Redesigning a minibinder against an Allomuricauda DUF6922 protein

The surface this binder covers, on a DUF6922 domain-containing protein from Allomuricauda, is a patch of helix and loop where aromatic side chains sit among charged ones. The binder is a 66-residue chain with three helices. All structures and binding outcomes here are computed, not measured.

Target: MEKRNVHIDSGIKGDRSIEGIFEKGFFWDVDPSRVFLKKNAGFIIDRILRWSNVPGALDRLEEIYPVGMIKRRAKAHRDIRSNEVFDILSSRYNIPKKDFLYYRSF

Starting binder: GESLEELKERLKRALREVSGDEEFSDRQLHEFFQRLNNAKTDEERKRAFRELISRIERIIRRRRAQ

Co-folded model of the target and the binder:
């Protein structure tokens, strides 16, 4: 435990970049060496959720982040653009369609 | 020619402009992801960016002509 820097609100030590962790295409628009798993968790989770119809994407995400965190971000996601993605997330995380805050039918 | 960084910025702008258009789909973006994943050189990456940008620009031009 890293005592001098650990508070209830921090707890993150040795943060690793996404470089080499996800397929390059998911993060085409950023420098992967400057995107960190703990610091940028929301951005990373939201990006993979947006593309959760890509095989293996959610499996990889769950290896890194707790399912509870992923589910909460899925329900609040503002940029899902297909029925397929909503269906995948609904089925995988037991989210009724009405529980997505920004649900849209396409 | 354009640098990779310049192409990234052009694509970001193009994607914002084409947002919601029926002729542009997530399938085209997913195909682009696969091209980037399989690319071995910066020229191959730049080509992938240029081809997607060109497709989006044709959609935008067609919309403006209406």
């Amino acid at each position: 435990m890293e005592k001098r820097n650990v508070h209830i609100d921090s707890g993150i030590k040795g943060d690793r970049s996404i470089e080499g962790i996800f397929e390059k295409g998911f993060f085409w628009d950023v420098d992967p060496s400057r995107v960190f798993l703990k610091k940028n968790a929301g951005f990373i989770i939201d990006r993979i959720l947006r593309w959760s119809n890509v095989p293996g994407a959610l499996d990889r995400l769950e290896e890194i982040y707790p399912v509870g965190m992923i589910k909460r971000r899925a329900k609040a996601h503002r940029d899902i653009r297909s029925n397929e993605v909503f269906d995948i997330l609904s089925s995988r995380y037991n989210i009724p369609k009405k529980d997505f805050l920004y649900y849209r039918s396409f | 020619g354009e640098s990779l960084e310049e192409l990234k910025e052009r694509l970001k702008r193009a994607l914002r402009e084409v947002s919601g258009d029926e002729e542009f789909s997530d399938r085209q973006l997913h195909e682009f992801f696969q091209r980037l994943n399989n690319a071995k050189t910066d020229e191959e990456r730049k080509r992938a960016f240029r081809e997607l940008i060109s497709r989006i620009e044709r959609i935008i031009r067609r919309r403006r002509a209406q």

Binder helices 1 and 3 meet target W28, while helix 2 runs across target G25, F26, W28 and W51. Every change is made in the binder, and each mutant is built on and compared with the running best, initially the starting design.

What is the expected effect of D26E+F32V on binding? In helix 2, D26 forms a salt bridge with target R50 and touches W51, while F32 rests against target W28.

Prediction: Binding is expected to diminish sharply. The mutant has no reliable modeled position on the target. A longer acid could misalign the salt bridge, and valine could leave a gap beside W28, but their effects are not separated.

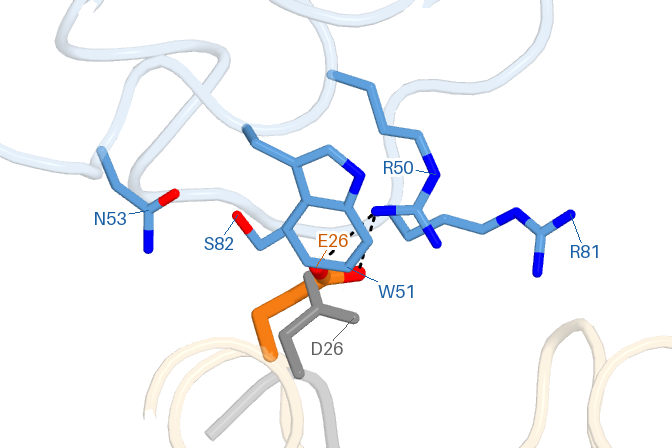
D26E near target R50, W51 and R81, with the old side chain gray, the new one orange and target residues blue. In every panel, a dashed line is a polar contact in that particular model; only those that persist from model to model count as bonds in the text.

How does binding shift, if at all, with E23G+H30K? The binder's E23 sits in a loop without lasting target contact, and H30, in helix 2, touches target V54.

Prediction: It shifts upward, and this mutant becomes the running best. K30 lies against target W51 and N53, while G23 stays out of contact. Lysine's long chain may suit the tryptophan surface, or glycine may ease the loop's turn; neither can be credited alone.

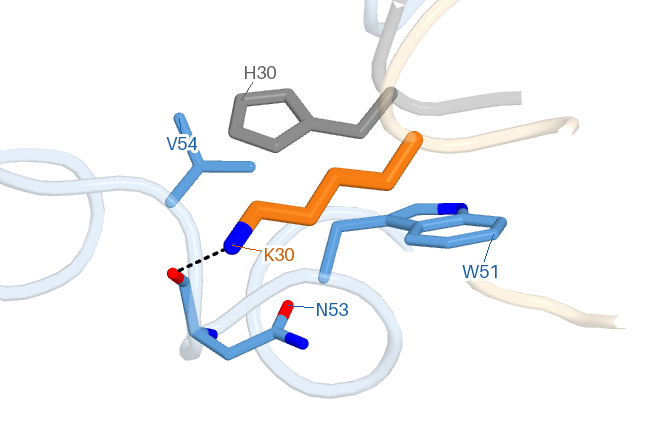
H30K with target W51, N53 and V54.

Is N37S something I'd regret ordering? N37, in helix 2, touches target E23 and hydrogen-bonds to the backbone of G25.

Prediction: Probably, since binding gets worse. Serine keeps both interactions, so the contacts do not explain the loss.

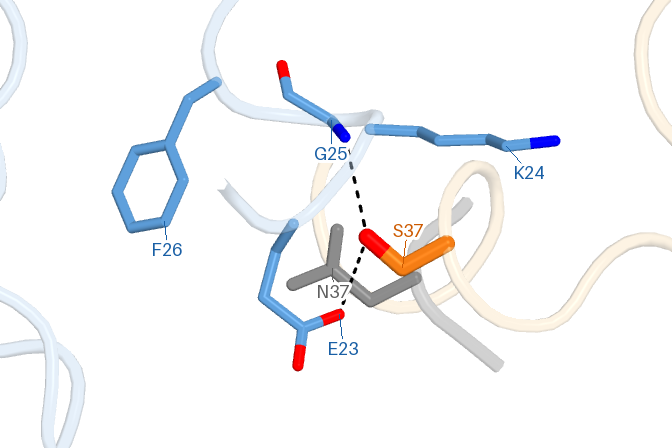
N37S with target E23, K24, G25 and F26.

Would L36W+F49I strengthen the grip on the target? L36, in helix 2, covers target G25 and W28, and F49 meets W28 from helix 3.

Prediction: No, it weakens the grip. W36 additionally reaches target K24, but I49 loses touch with the target. Elsewhere, binder K8 gains a hydrogen bond to the target backbone as K12 loses one, and binder F33 trades target W28 for V54. Bulk added on one side and removed on another may unsettle the fit around W28.

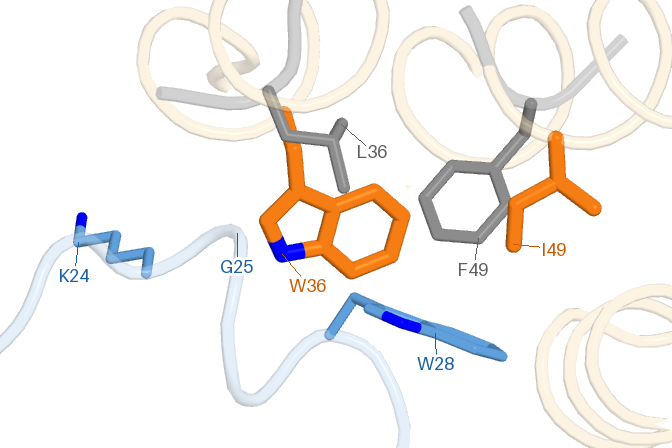
L36W+F49I with target K24, G25 and W28.

If L11M+L36H were built, would it beat the running best? L11, in helix 1, touches target W28, as does L36, which also covers G25.

Prediction: Probably not; it would fall far short. No dependable complex emerges. Flexible methionine or polar histidine could each be a poor substitute for leucine in this greasy cluster.

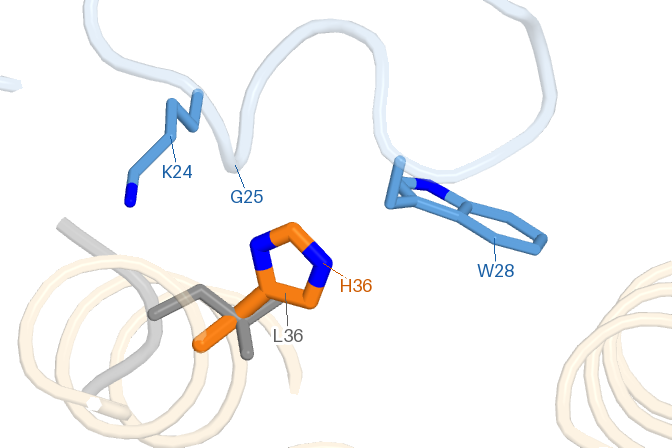
L36H with target K24, G25 and W28.

Would K30R+E51K leave the binder binding any differently? K30 lies along target W51 and N53, while the binder's E51, in helix 3, has no persistent target contact.

Prediction: Yes, more weakly. R30 exchanges those contacts for a salt bridge with target E84, and K51 stays off the interface. An exposed charge pair may be worth less than the packing it replaces, though the charge reversal in helix 3 could also matter.

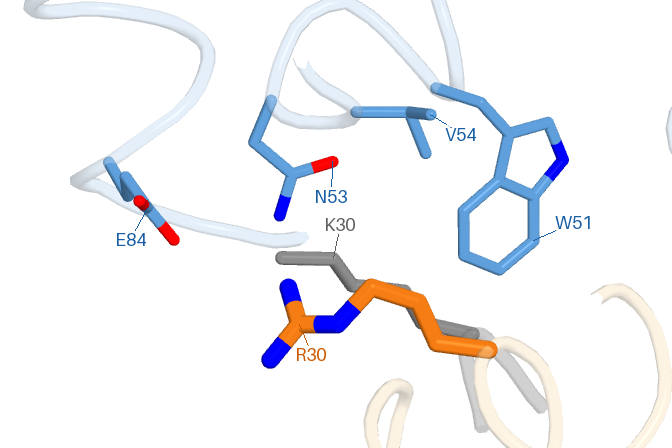
K30R with target W51, N53, V54 and E84.

What should L36I do to binding? L36 sits over target G25 and W28.

Prediction: It is expected to enhance binding, and it joins the running best. I36 keeps target G25 and touches K24 instead of W28. Isoleucine branches closer to its backbone, which may fit better against the shallow surface at the glycine.

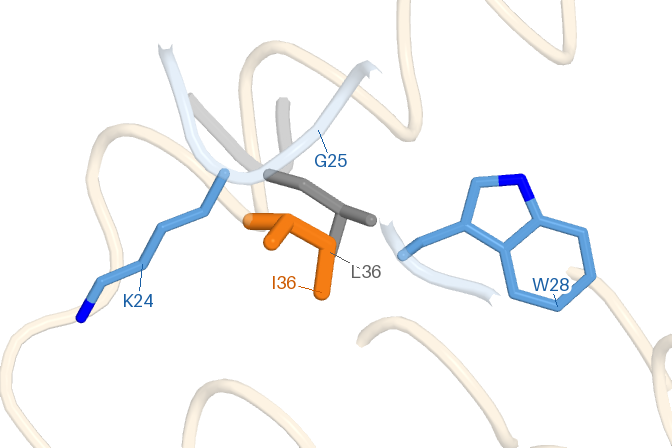
L36I with target K24, G25 and W28.

Which way, if any, does binding shift with F32L? The ring of F32 rests against target W28.

Prediction: It shifts steeply downward. The binder no longer settles into a trustworthy pose. Leucine is hydrophobic too, so the size or flatness of the ring probably matters.

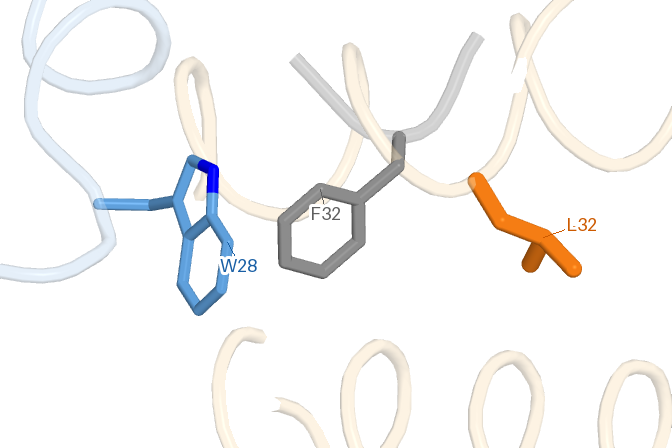
F32L, laid onto the earlier design's pose, with target W28.

Would I regret ordering F49Y? F49 reaches from helix 3 to target W28.

Prediction: Probably, as binding gets much worse. The mutant's placement on the target is uncertain. Tyrosine adds only a hydroxyl, which may find neither room nor a hydrogen-bond partner here.

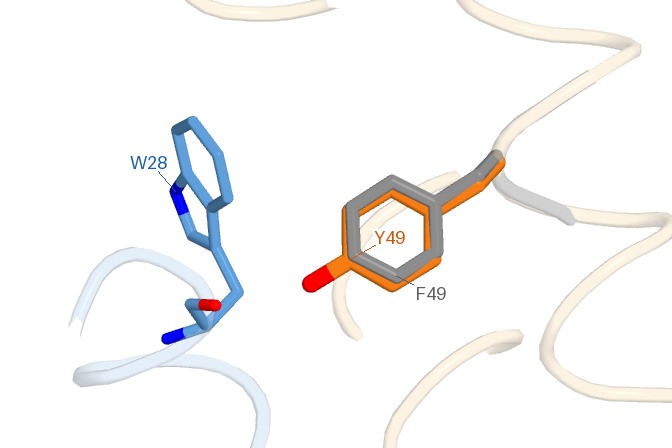
F49Y, laid onto the earlier design's pose, with target W28.

Would L11F tighten the binder's hold? L11 contacts target W28 from helix 1.

Prediction: No, it loosens the hold greatly. No convincing bound arrangement appears, perhaps because another ring overcrowds the side chains around W28.

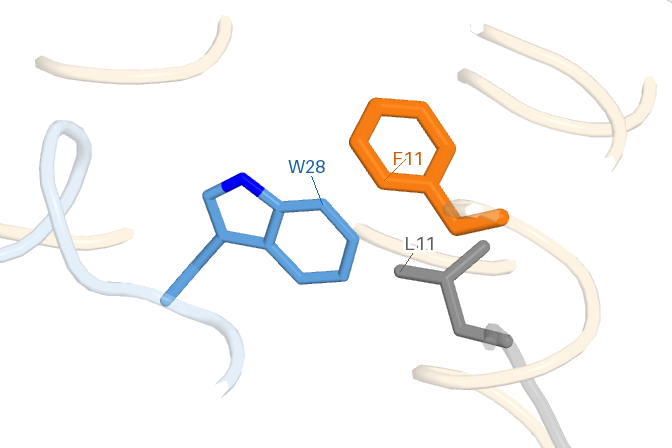
L11F with target W28.

Assuming F32M were made, would it outdo the running best at binding? F32 supplies an aromatic contact with target W28.

Prediction: Probably not; it would trail by a wide margin. Again the complex cannot be modeled reliably. Together with the valine and leucine mutants, this suggests that a nonaromatic side chain cannot fill the ring's role.

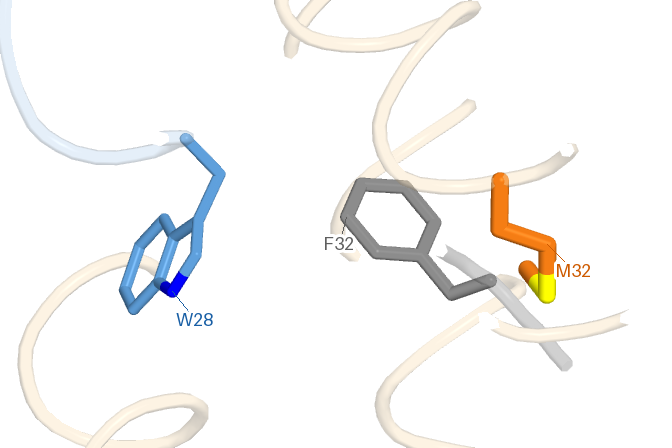
F32M with target W28.

Would F33Y bind any differently from the running best? F33, in helix 2, touches target G25, F26, W28 and W51.

Prediction: Yes, far more weakly. Y33 keeps all those neighbors and adds a hydrogen bond to W51. Binder D26 also reaches target R81, and binder K30 gains packing and a backbone hydrogen bond at target N53. These gains do not explain the result; one possibility is that the hydroxyl is costly to fit into a tight, nonpolar site.

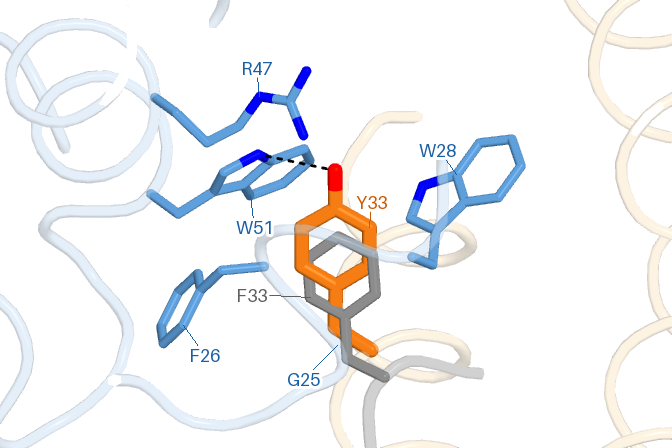
F33Y with target G25, F26, W28, R47 and W51.

What effect on binding is expected from F33I? F33 spans target G25, F26 and both tryptophans, W28 and W51.

Prediction: Binding is expected to improve greatly, and the change is carried forward. I33 keeps G25, F26 and W51 but releases W28, while binder N37 loses hydrogen bonds to target E23 and the K24 backbone. Binder D26 and K30 make the same gains as with tyrosine, so those alone cannot be the reason. A smaller hydrophobic side chain may let helix 2 seat more comfortably.

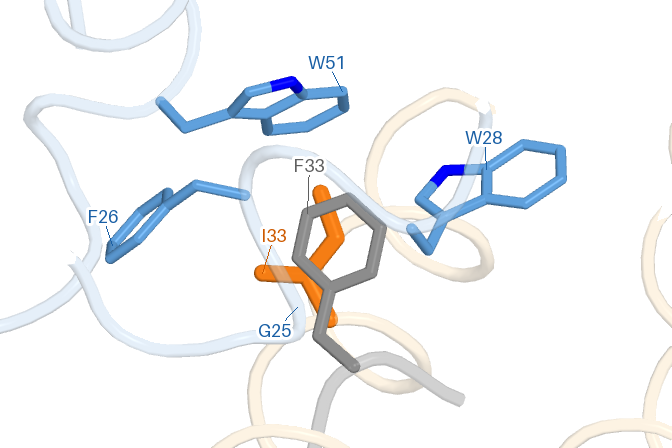
F33I with target G25, F26, W28 and W51.

Does binding shift with K8R? K8, in helix 1, lies against target W28 and D29.

Prediction: It barely shifts, so K8 stays. Arginine keeps those contacts, reaches target V30 and hydrogen-bonds to the backbones of W28 and V30. Binder K30 also pairs with target E84. These polar interactions may merely replace ones with water.

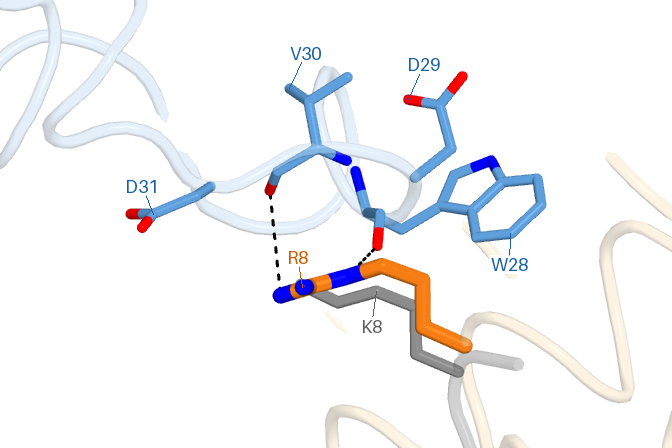
K8R with target W28, D29, V30 and D31.

Is I36L+R45E an order I'd regret? I36 touches target K24 and G25, and R45, in helix 3, lies against K24 despite their like charges.

Prediction: Not really; binding is about unchanged, and the running best stands. L36 returns to target G25 and W28, and E45 forms a salt bridge with K24. The bridge might offset undoing L36I, or both changes might matter little in this background.

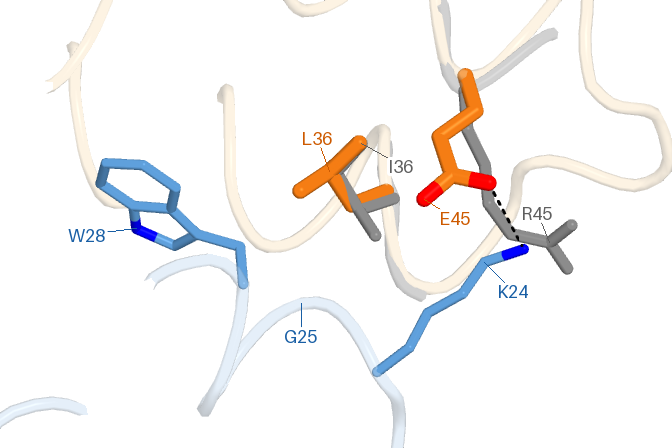
I36L+R45E with target K24, G25 and W28.

Would R45I strengthen the grip? R45 runs alongside target K24.

Prediction: No, it weakens the grip severely. The binder has no well-defined docking position. Since glutamate is tolerated here, at least alongside I36L, this site may need a flexible, polar side chain more than a particular charge.

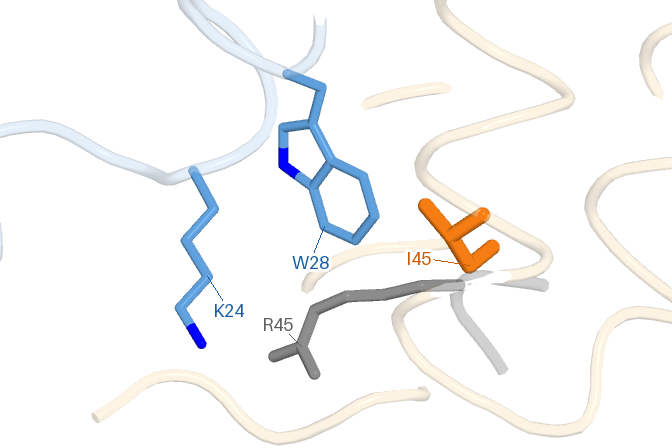
R45I with target K24 and W28.

If built, would L15W bind better than the running best? L15, in helix 1, touches target W28.

Prediction: Probably not; it would fall short. W15 makes no consistent target contact, although binder K30 gains the salt bridge to target E84. Tryptophan is probably too large for leucine's place beside W28.

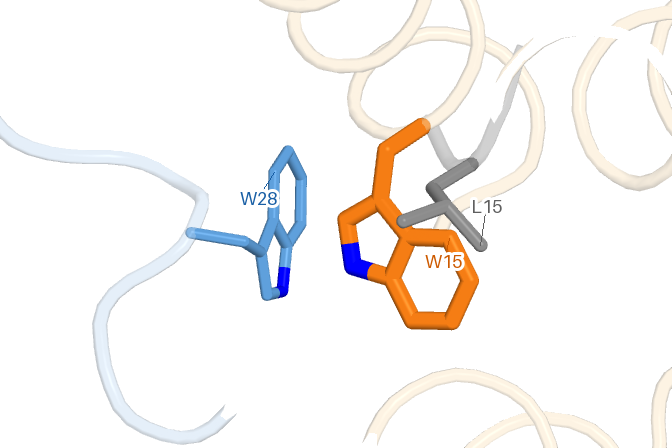
L15W with target W28.

Would I59V make any difference to binding? I59, in helix 3, has no regular contact with the target.

Prediction: No, essentially none, and I59 stays. Valine also sits off the interface, where losing one carbon presumably matters little.

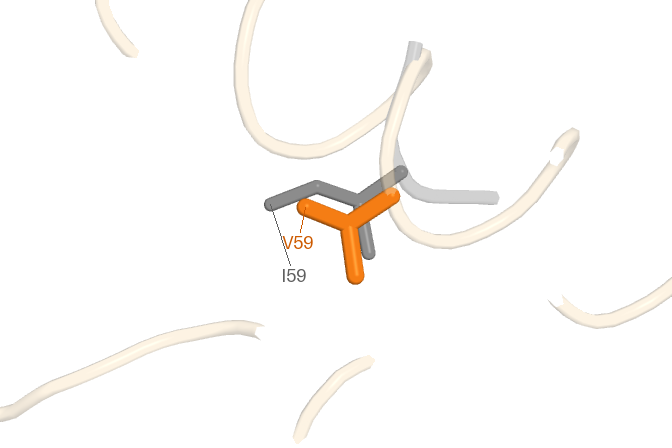
I59V, with no target residue close enough to be drawn.

The overall best is E23G+H30K+F33I+L36I, which has a confidently modeled interface and is predicted to bind far better than the starting design.

Final binder: GESLEELKERLKRALREVSGDEGFSDRQLKEFIQRINNAKTDEERKRAFRELISRIERIIRRRRAQ

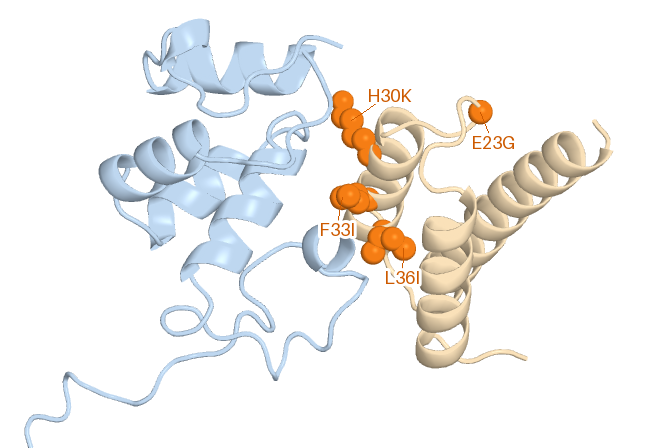
The final complex, with the target pale blue, the binder pale orange and side chains that differ from the start as orange spheres.

For this target, the predictions favor a closely fitted hydrophobic cradle around its W28, made from leucines at binder positions 11 and 15 and phenylalanines at 32 and 49. They disfavor large rings in place of those leucines, nonaromatic residues at 32 and a hydroxyl at 49.

Along binder helix 2, they favor compact, branched side chains: isoleucine at 33 against target G25, F26 and W51, and isoleucine at 36 over target K24 and G25, with leucine a possible alternative there. Tyrosine at 33 is one to avoid.

Around the rim, the favored design keeps binder D26 paired with target R50, K30 along target W51 and N53, N37 bonded to the target G25 backbone, and a flexible, charged residue at 45 beside target K24. Extra hydrogen bonds and salt bridges do not reliably improve predicted binding, so the fit of the hydrophobic side chains appears to come first.